Target, a HAD family hydrolase from Xanthomonas: MPDRVGIIGLMDYLAAQRMPRAVATSTQRPLALRKLEAADLLWRFDAVCTASDVVHPKPAPDIYLLAARTLAVDPAHCLVLEDSPTGVRAALAAGMTPIQIPDLLEPDATVRALGHRILPSLVDAQRLLEARLSG

Starting binder, a nanobody: QVQLVESGGGLVQPGGSLRLSCAASGSIFNSYRTGWYRQAPGEQRESVASMFDSGSTNYADSVKGRFTISRDNAKNTVALQMNSLKPEDTAVYYCHAQTIRGGRITNYWGQGTQVTVSS

Structure prediction before any mutation:
């Protein structure tokens, strides 16, 4: 997810809206922090939750529930931006609202049947959020 | 509440040196990352140098070999020694500290100090 097109614009927008932001990654803590530092993204988040911080990995909801607890927010009010079906399933299991932004693989029919929103880019996700929050 | 205050900026000729200092009003010695960012007009803020709680350092490619970050725990300060300055180094330089506790990230920023490198 680091270095993805539109991430800086999205993070700046969310910061201007004063929305809490967290990373919930399947990567172990040392590598996750290194990736976020290399992309100069770590300081833009309010919380970082890694595979090292939970027992059950995605598609279990544990990492997303940890993120919500760390941010002190209700999971039912959380939006999750995910590239993978496994992450989408974890978000749904946590009671959160996923938006999938596919990276390399198009979602198949089974994934689309989960009923979540799928957008082609983080720029499109930002546009959606701008429309919903301004109106 | 931690406050960061920069000093040491100014006008210098190309090839010259400046030493920036950042004093913290509270303890930041358990900080995950301490460092310096800079921002020139019309550009995004960029990381210049950072030091982690482990003592390891990281530098932007454009400043490697010319800039050195250091920390004085007794004085609760972080410094950036800037040698062989170039006009391209002209920017506002910001002190930054970052803590991570139980996954919670907190950022502290200074007000910035202007560095101008001009003939």
């Amino acid at each position: 997810m680091p270095d993805r097109v539109g991430i800086i614009g999205l993070m700046d927008y969310l910061a201007a809206q004063r929305m809490p932001r967290a990373v919930a990654t399947s990567t172990q803590r040392p590598l996750a922090l290194r990736k976020l530092e290399a992309a100069d993204l770590l300081w833009r988040f309010d919380a970082v939750c890694t595979a090292s911080d939970v027992v059950h990995p995605k598609p279990a909801p544990d990492i997303y529930l940890l993120a919500a607890r760390t941010l002190a927010v209700d999971p039912a009010h959380c939006l999750v931006l995910e590239d993978s079906p496994t992450g989408v399933r974890a978000a749904l299991a946590a009671g959160m609202t996923p938006i999938q932004i596919p990276d390399l693989l198009e979602p198949d029919a089974t994934v689309r049947a989960l009923g979540h929103r799928i957008l082609p880019s983080l720029v499109d996700a930002q546009r959606l959020l701008e429309a919903r929050l301004s109106g | 509440q931690v406050q960061l205050v920069e000093s040491g900026g100014g006008l210098v000729q190309p090839g010259g040196s400046l030493r920036l200092s950042c004093a913290a009003s509270g303890s930041i010695f358990n900080s995950y990352r301490t460092g310096w960012y800079r921002q020139a007009p019309g550009e995004q803020r960029e990381s210049v140098a950072s030091m982690f709680d482990s003592g390891s350092t990281n530098y932007a490619d454009s400043v490697k070999g010319r800039f050195t970050i250091s920390r004085d725990n007794a004085k609760n300060t972080v410094a950036l020694q800037m040698n062989s300055l170039k006009p391209e180094d002209t920017a506002v330089y910001y002190c930054h500290a970052q803590t991570i506790r139980g996954g919670r990230i907190t950022n502290y920023w200074g007000q910035g100090t202007q560095v101008t490198v001009s003939s």

The site spans the target's helical residues L33, R34, E37, L42 and W43, loop residues D40, F45 and D46, and strand residues A47 and V48. The binder's CDR1 and CDR2 gather around target E37, while CDR3 follows the strand and joins framework residues against target W43. Numbering is sequential along each chain, and every edit is in the binder.

All structures and binding outcomes here are computed, not measured.

## Q98→L/N107→D

Binder Q98 rests against target L42 and W43, while N107 touches W43 and hydrogen-bonds to its backbone. Can Q98→L/N107→D be expected to benefit binding?

No, it is predicted to be very detrimental. The mutant has no reliable pose, and we cannot separate the two edits. The starting design remains our baseline.

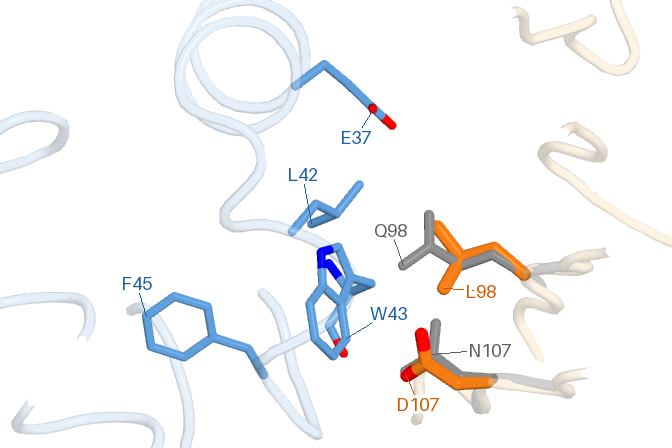
Q98→L/N107→D is overlaid on the earlier pose, with old side chains gray, new ones orange, and target E37, L42, W43 and F45 blue. Here and below, any dashes link polar atoms that lie close in one sampled model; some don't hold up in repeat predictions, and the text doesn't count them.

## R104→K

Binder R104 only grazes target D46, A47, T70 and L71. Is predicted binding increased, decreased or unchanged by R104→K?

Essentially unchanged. Lysine keeps the charge and is similarly peripheral, which may explain the tolerance. The baseline stands.

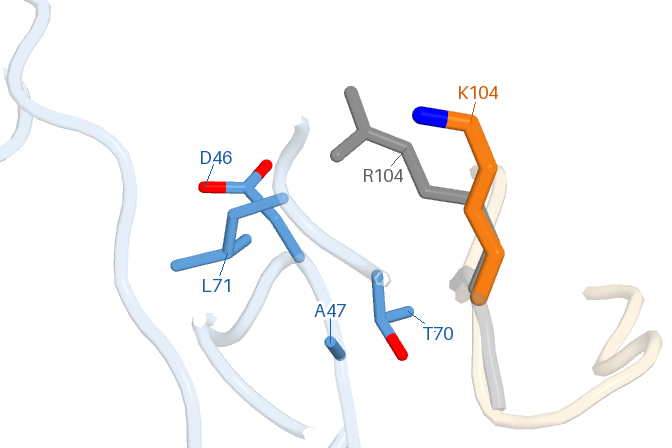
R104→K is shown beside target D46, A47, T70 and L71.

## Y32→V/R104→G

Binder Y32, in CDR1, lies against target L33 and L42 and hydrogen-bonds to E37; binder R104 sits at the margin. Does Y32→V/R104→G weaken predicted binding?

Yes, greatly, and no dependable pose emerges. Losing the ring or loosening CDR3 with glycine could be responsible. Neither edit is kept.

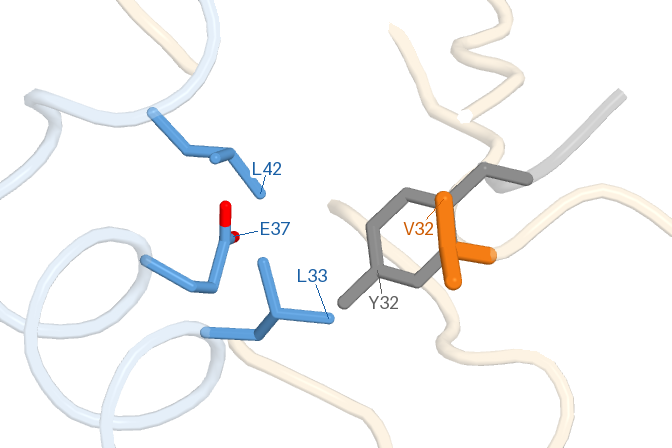
Y32→V is shown with target L33, E37 and L42.

## Q98→L

Return to binder Q98, in CDR3 against target L42 and W43. Is the mutant with Q98→L alone predicted to be the better binder?

Yes, and it becomes the baseline. Leucine touches the same hydrophobic pair, which probably suits it better than a polar amide. This points to N107→D as the trouble in the first mutant.

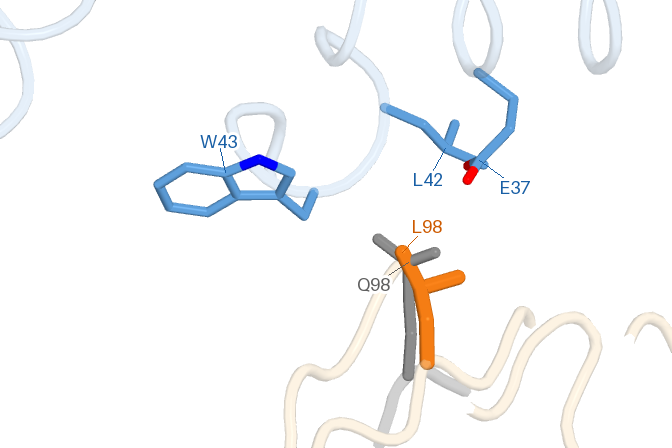
Q98→L is shown with target E37, L42 and W43.

## F52→H/R104→H

Binder F52, in CDR2, leans on target E37, and in this baseline R104 hydrogen-bonds to the backbone of target T70. Should we expect F52→H/R104→H to help?

No, it is predicted to be inconsequential, and is not kept. H52 adds a hydrogen bond to target E37, while H104 loses the one to T70. These may offset each other, or both may matter little.

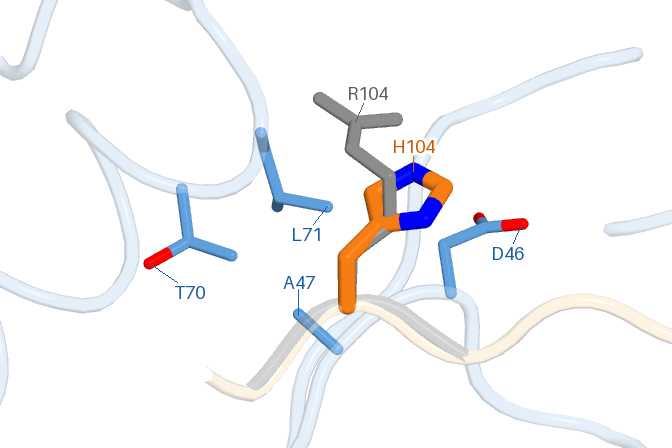
R104→H is shown near target D46, A47, T70 and L71.

## G103→H/N107→Y

Binder G103 shares a backbone hydrogen bond with target V48, and N107 bonds to the backbone of target W43. Does predicted binding rise, fall or hold with G103→H/N107→Y?

It falls sharply, so the baseline stays. H103 keeps its backbone bond and reaches target D53, L66 and T70, but Y107 only brushes the target. Losing asparagine's hold on W43 may outweigh the added contacts.

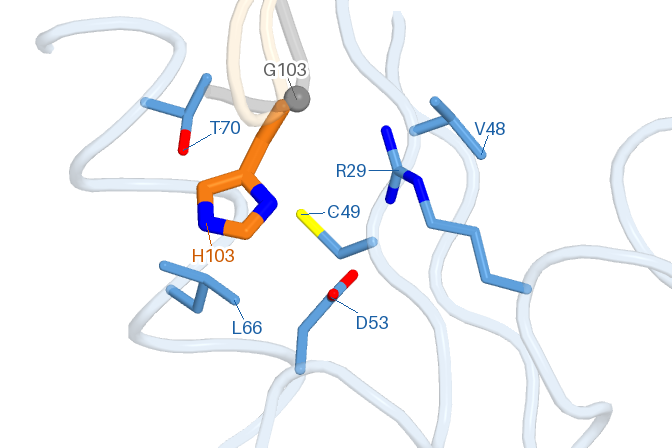
G103→H is shown with target V48, D53, L66 and T70.

## G103→Y/N107→F

Take the same two links to the backbone of target V48 and W43. Does G103→Y/N107→F make a weaker binder in the model?

Yes, weaker, and it is set aside. Y103 makes the contacts histidine made, while F107 touches target W43 without the hydrogen bond. That missing bond is again a plausible cause.

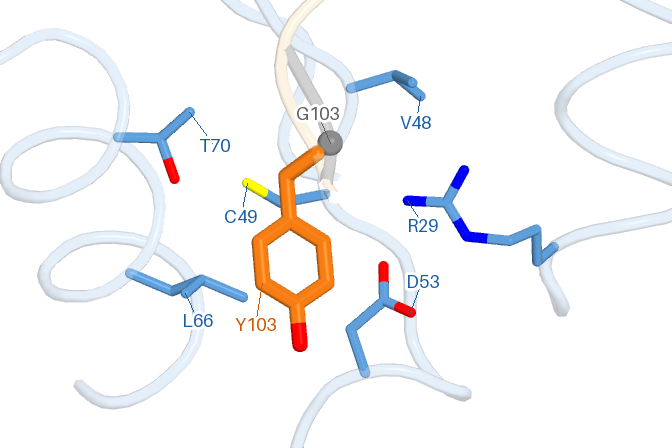
G103→Y is shown with target V48, D53, L66 and T70.

## Y32→A/L98→R

Binder Y32 touches target L33 and L42, and binder L98 touches target L42 and W43. Is Y32→A/L98→R predicted to bind better?

No, worse, so both edits are dropped. A32 loses steady contact, while R98 keeps leucine's partners and adds a salt bridge to target E37. Binder I100 also shifts from target L33 to L42. The cost may lie in the lost ring or in placing charge against a hydrophobic patch.

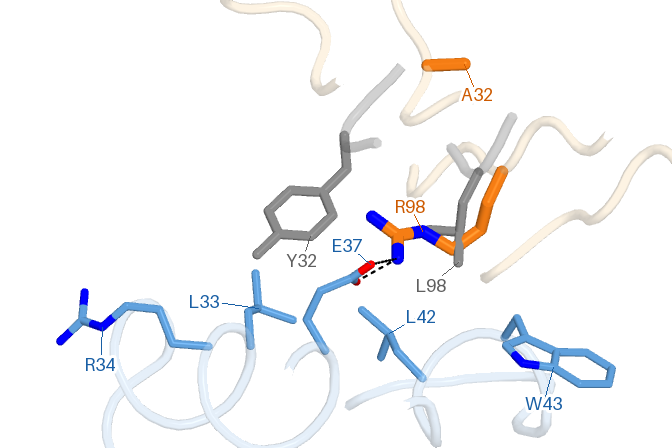
Y32→A/L98→R is shown with target L33, E37, L42 and W43.

## N107→Y

Binder N107 meets target W43 through both close contact and a hydrogen bond. Can N107→Y alone be regarded as beneficial?

No, the prediction is far worse, with no trustworthy pose, and asparagine stays. A bulky ring probably cannot reproduce the small amide's bond to the target backbone.

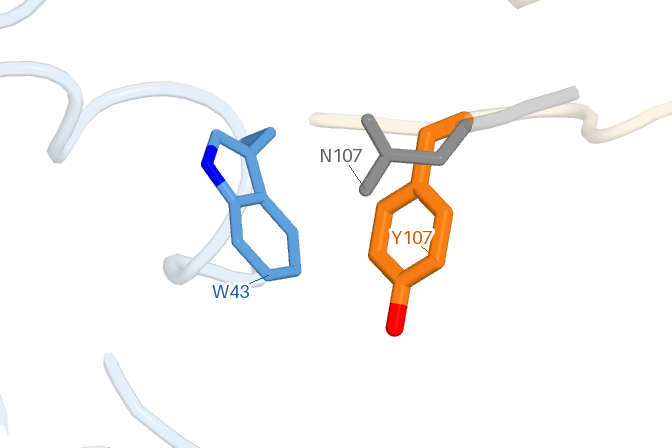
N107→Y is shown beside target W43.

## I105→T

Binder I105 nestles among target L42, F45, D46, A47 and V48, pairing backbones with D46. Does I105→T increase, decrease or preserve predicted binding?

It decreases it, and is not kept. Threonine retains the pairing and adds hydrogen bonds to the backbone of target F45 and D46, but fits closely against D46 alone. The new bonds apparently cannot repay the lost hydrophobic contact.

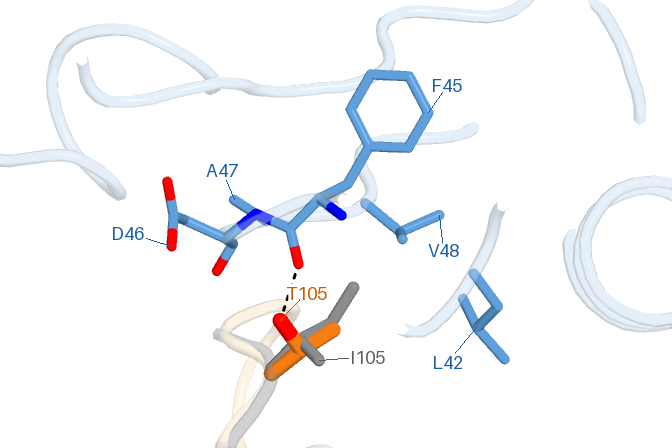
I105→T is shown among target L42, F45, D46, A47 and V48.

## L98→I/I105→G

Binder L98 covers target L42 and W43, and I105 spans target L42 and the strand. Is L98→I/I105→G expected to weaken binding?

Yes, severely, leaving no credible pose and the baseline unchanged. Given the threonine result, removing the side chain at 105 is the likelier cause, though I98 may contribute.

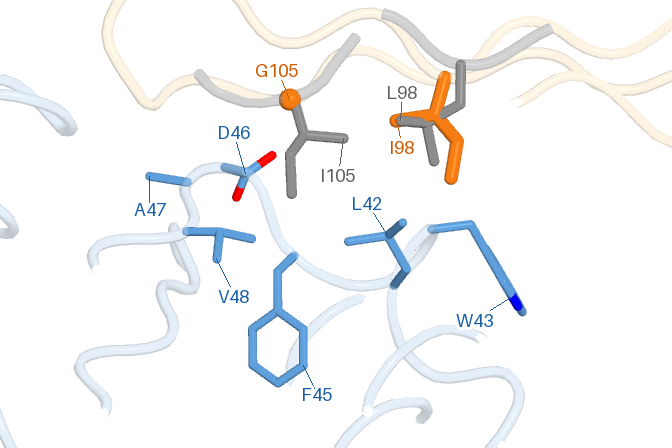
L98→I/I105→G is shown with target L42, W43 and F45 through V48.

## H96→D

Binder H96, at the base of CDR3, only skims target W43. Is H96→D predicted to be the better binder?

No, worse, so histidine stays. D96 makes no steady contact, binder Y37 loses its close fit against target W43, and binder N107 loses its hydrogen bond. Histidine may support these neighbours, and an acid may be unwelcome at an already acidic site.

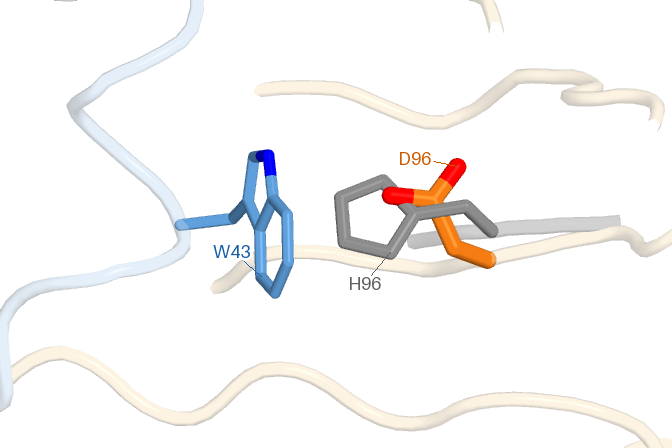
H96→D is shown beside target W43.

## R33→V/T34→L

In CDR1, R33 forms a salt bridge with target E37, while binder T34 has no steady contact. Can we expect a benefit from R33→V/T34→L?

Yes, predicted binding improves, and both edits enter the baseline. V33 rests against target E37, and L34 stays out of steady contact. Binder S50 now hydrogen-bonds to E37, and binder F52 reaches target R34. A smaller residue at 33 may let CDR2 settle in, though L34 could also reshape the loop.

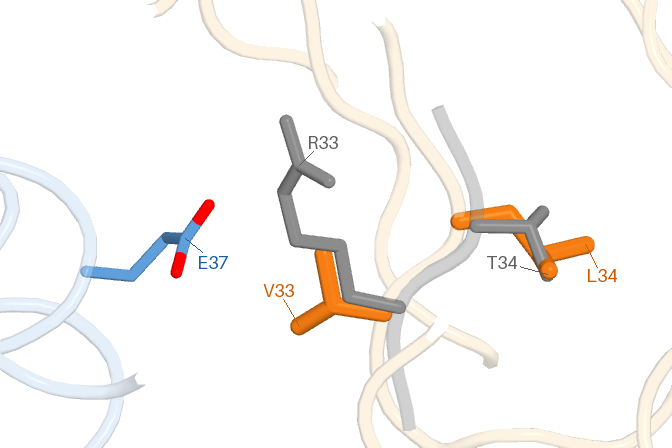
R33→V/T34→L is shown with target E37.

## S56→V

Binder S56, in CDR2, lightly brushes target R34. Is predicted binding increased, decreased or unchanged by S56→V?

About unchanged, and the edit is left behind. Valine is just as marginal, which may explain why. Binder Y32 and V33 lose contact with target L42 and E37, respectively, at no evident cost.

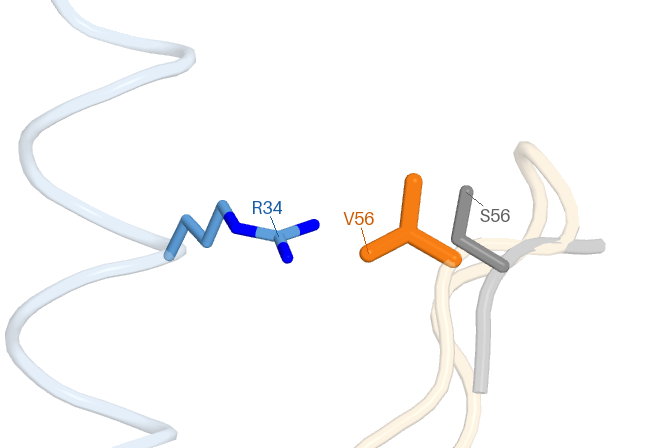
S56→V is shown near target R34.

## V33→I/N107→H

Binder V33 touches target E37, and N107 still bonds to the backbone of target W43. Does V33→I/N107→H weaken modelled binding?

Yes, greatly; no convincing pose forms, and the baseline holds. Earlier results cast suspicion on losing N107, although this pair alone cannot settle it.

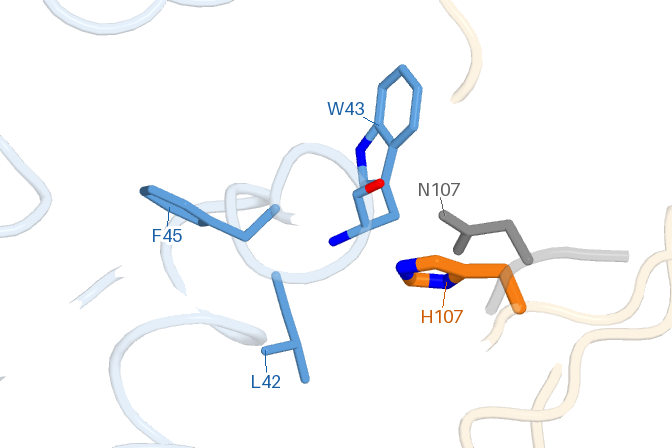
N107→H is shown with target L42, W43 and F45.

## Y32→T/V33→I

Binder Y32 lies against target L33 and L42, and binder V33 against target E37. Is Y32→T/V33→I predicted to be the better binder?

Yes, and it becomes the baseline. T32 only grazes target L33, which binder F52 now contacts, while I33 stays against target E37. The pair may improve how CDR1 and CDR2 share the helix, but neither edit earns separate credit. Tyrosine is evidently dispensable here, and I33 is acceptable, further implicating N107→H in the previous mutant.

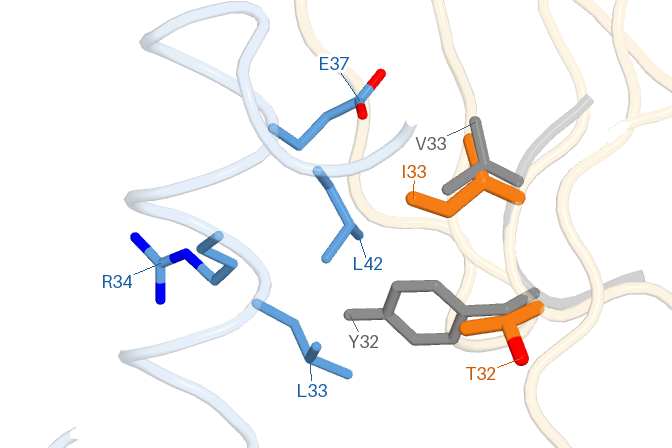
Y32→T/V33→I is shown with target L33, R34, E37 and L42.

## What the target favors

The best design carries Y32→T/R33→I/T34→L/Q98→L and is predicted to bind far better than the start, with a confidently modelled interface.

Its sequence: QVQLVESGGGLVQPGGSLRLSCAASGSIFNSTILGWYRQAPGEQRESVASMFDSGSTNYADSVKGRFTISRDNAKNTVALQMNSLKPEDTAVYYCHALTIRGGRITNYWGQGTQVTVSS

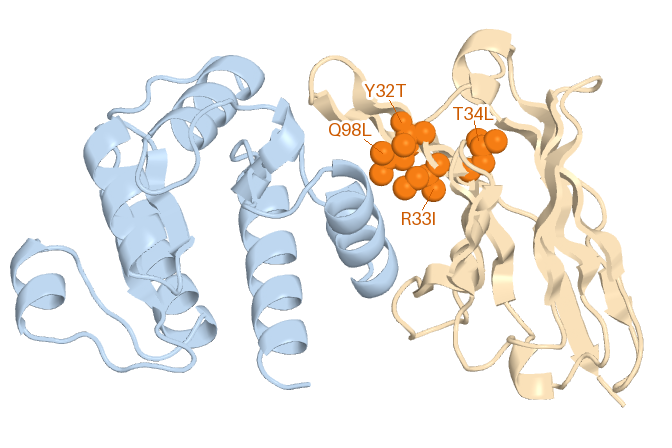
The final complex shows the target in pale blue, the binder in pale orange, and side chains changed from the start as orange spheres.

The predictions favor hydrophobic side chains in CDR3: leucine at 98 against target L42 and W43, and isoleucine at 105 between target L42 and the strand. Binder 103 and 105 pair backbones with target V48 and D46, and asparagine at 107 bonds to the backbone of target W43. Binder Y37 and W109 also flank W43, and binder I100 meets target L33 and V48, though these three go untested.

Around target E37, the favored arrangement has an aliphatic residue at binder 33, alongside T32 and L34, with S50 supplying a hydrogen bond and F52 covering the helix. Binder 56 and 104 tolerate some change.

The predictions argue against replacing N107, making 105 small or polar, or putting an acid at 96. Extra hydrogen bonds and salt bridges do not by themselves promise a better design.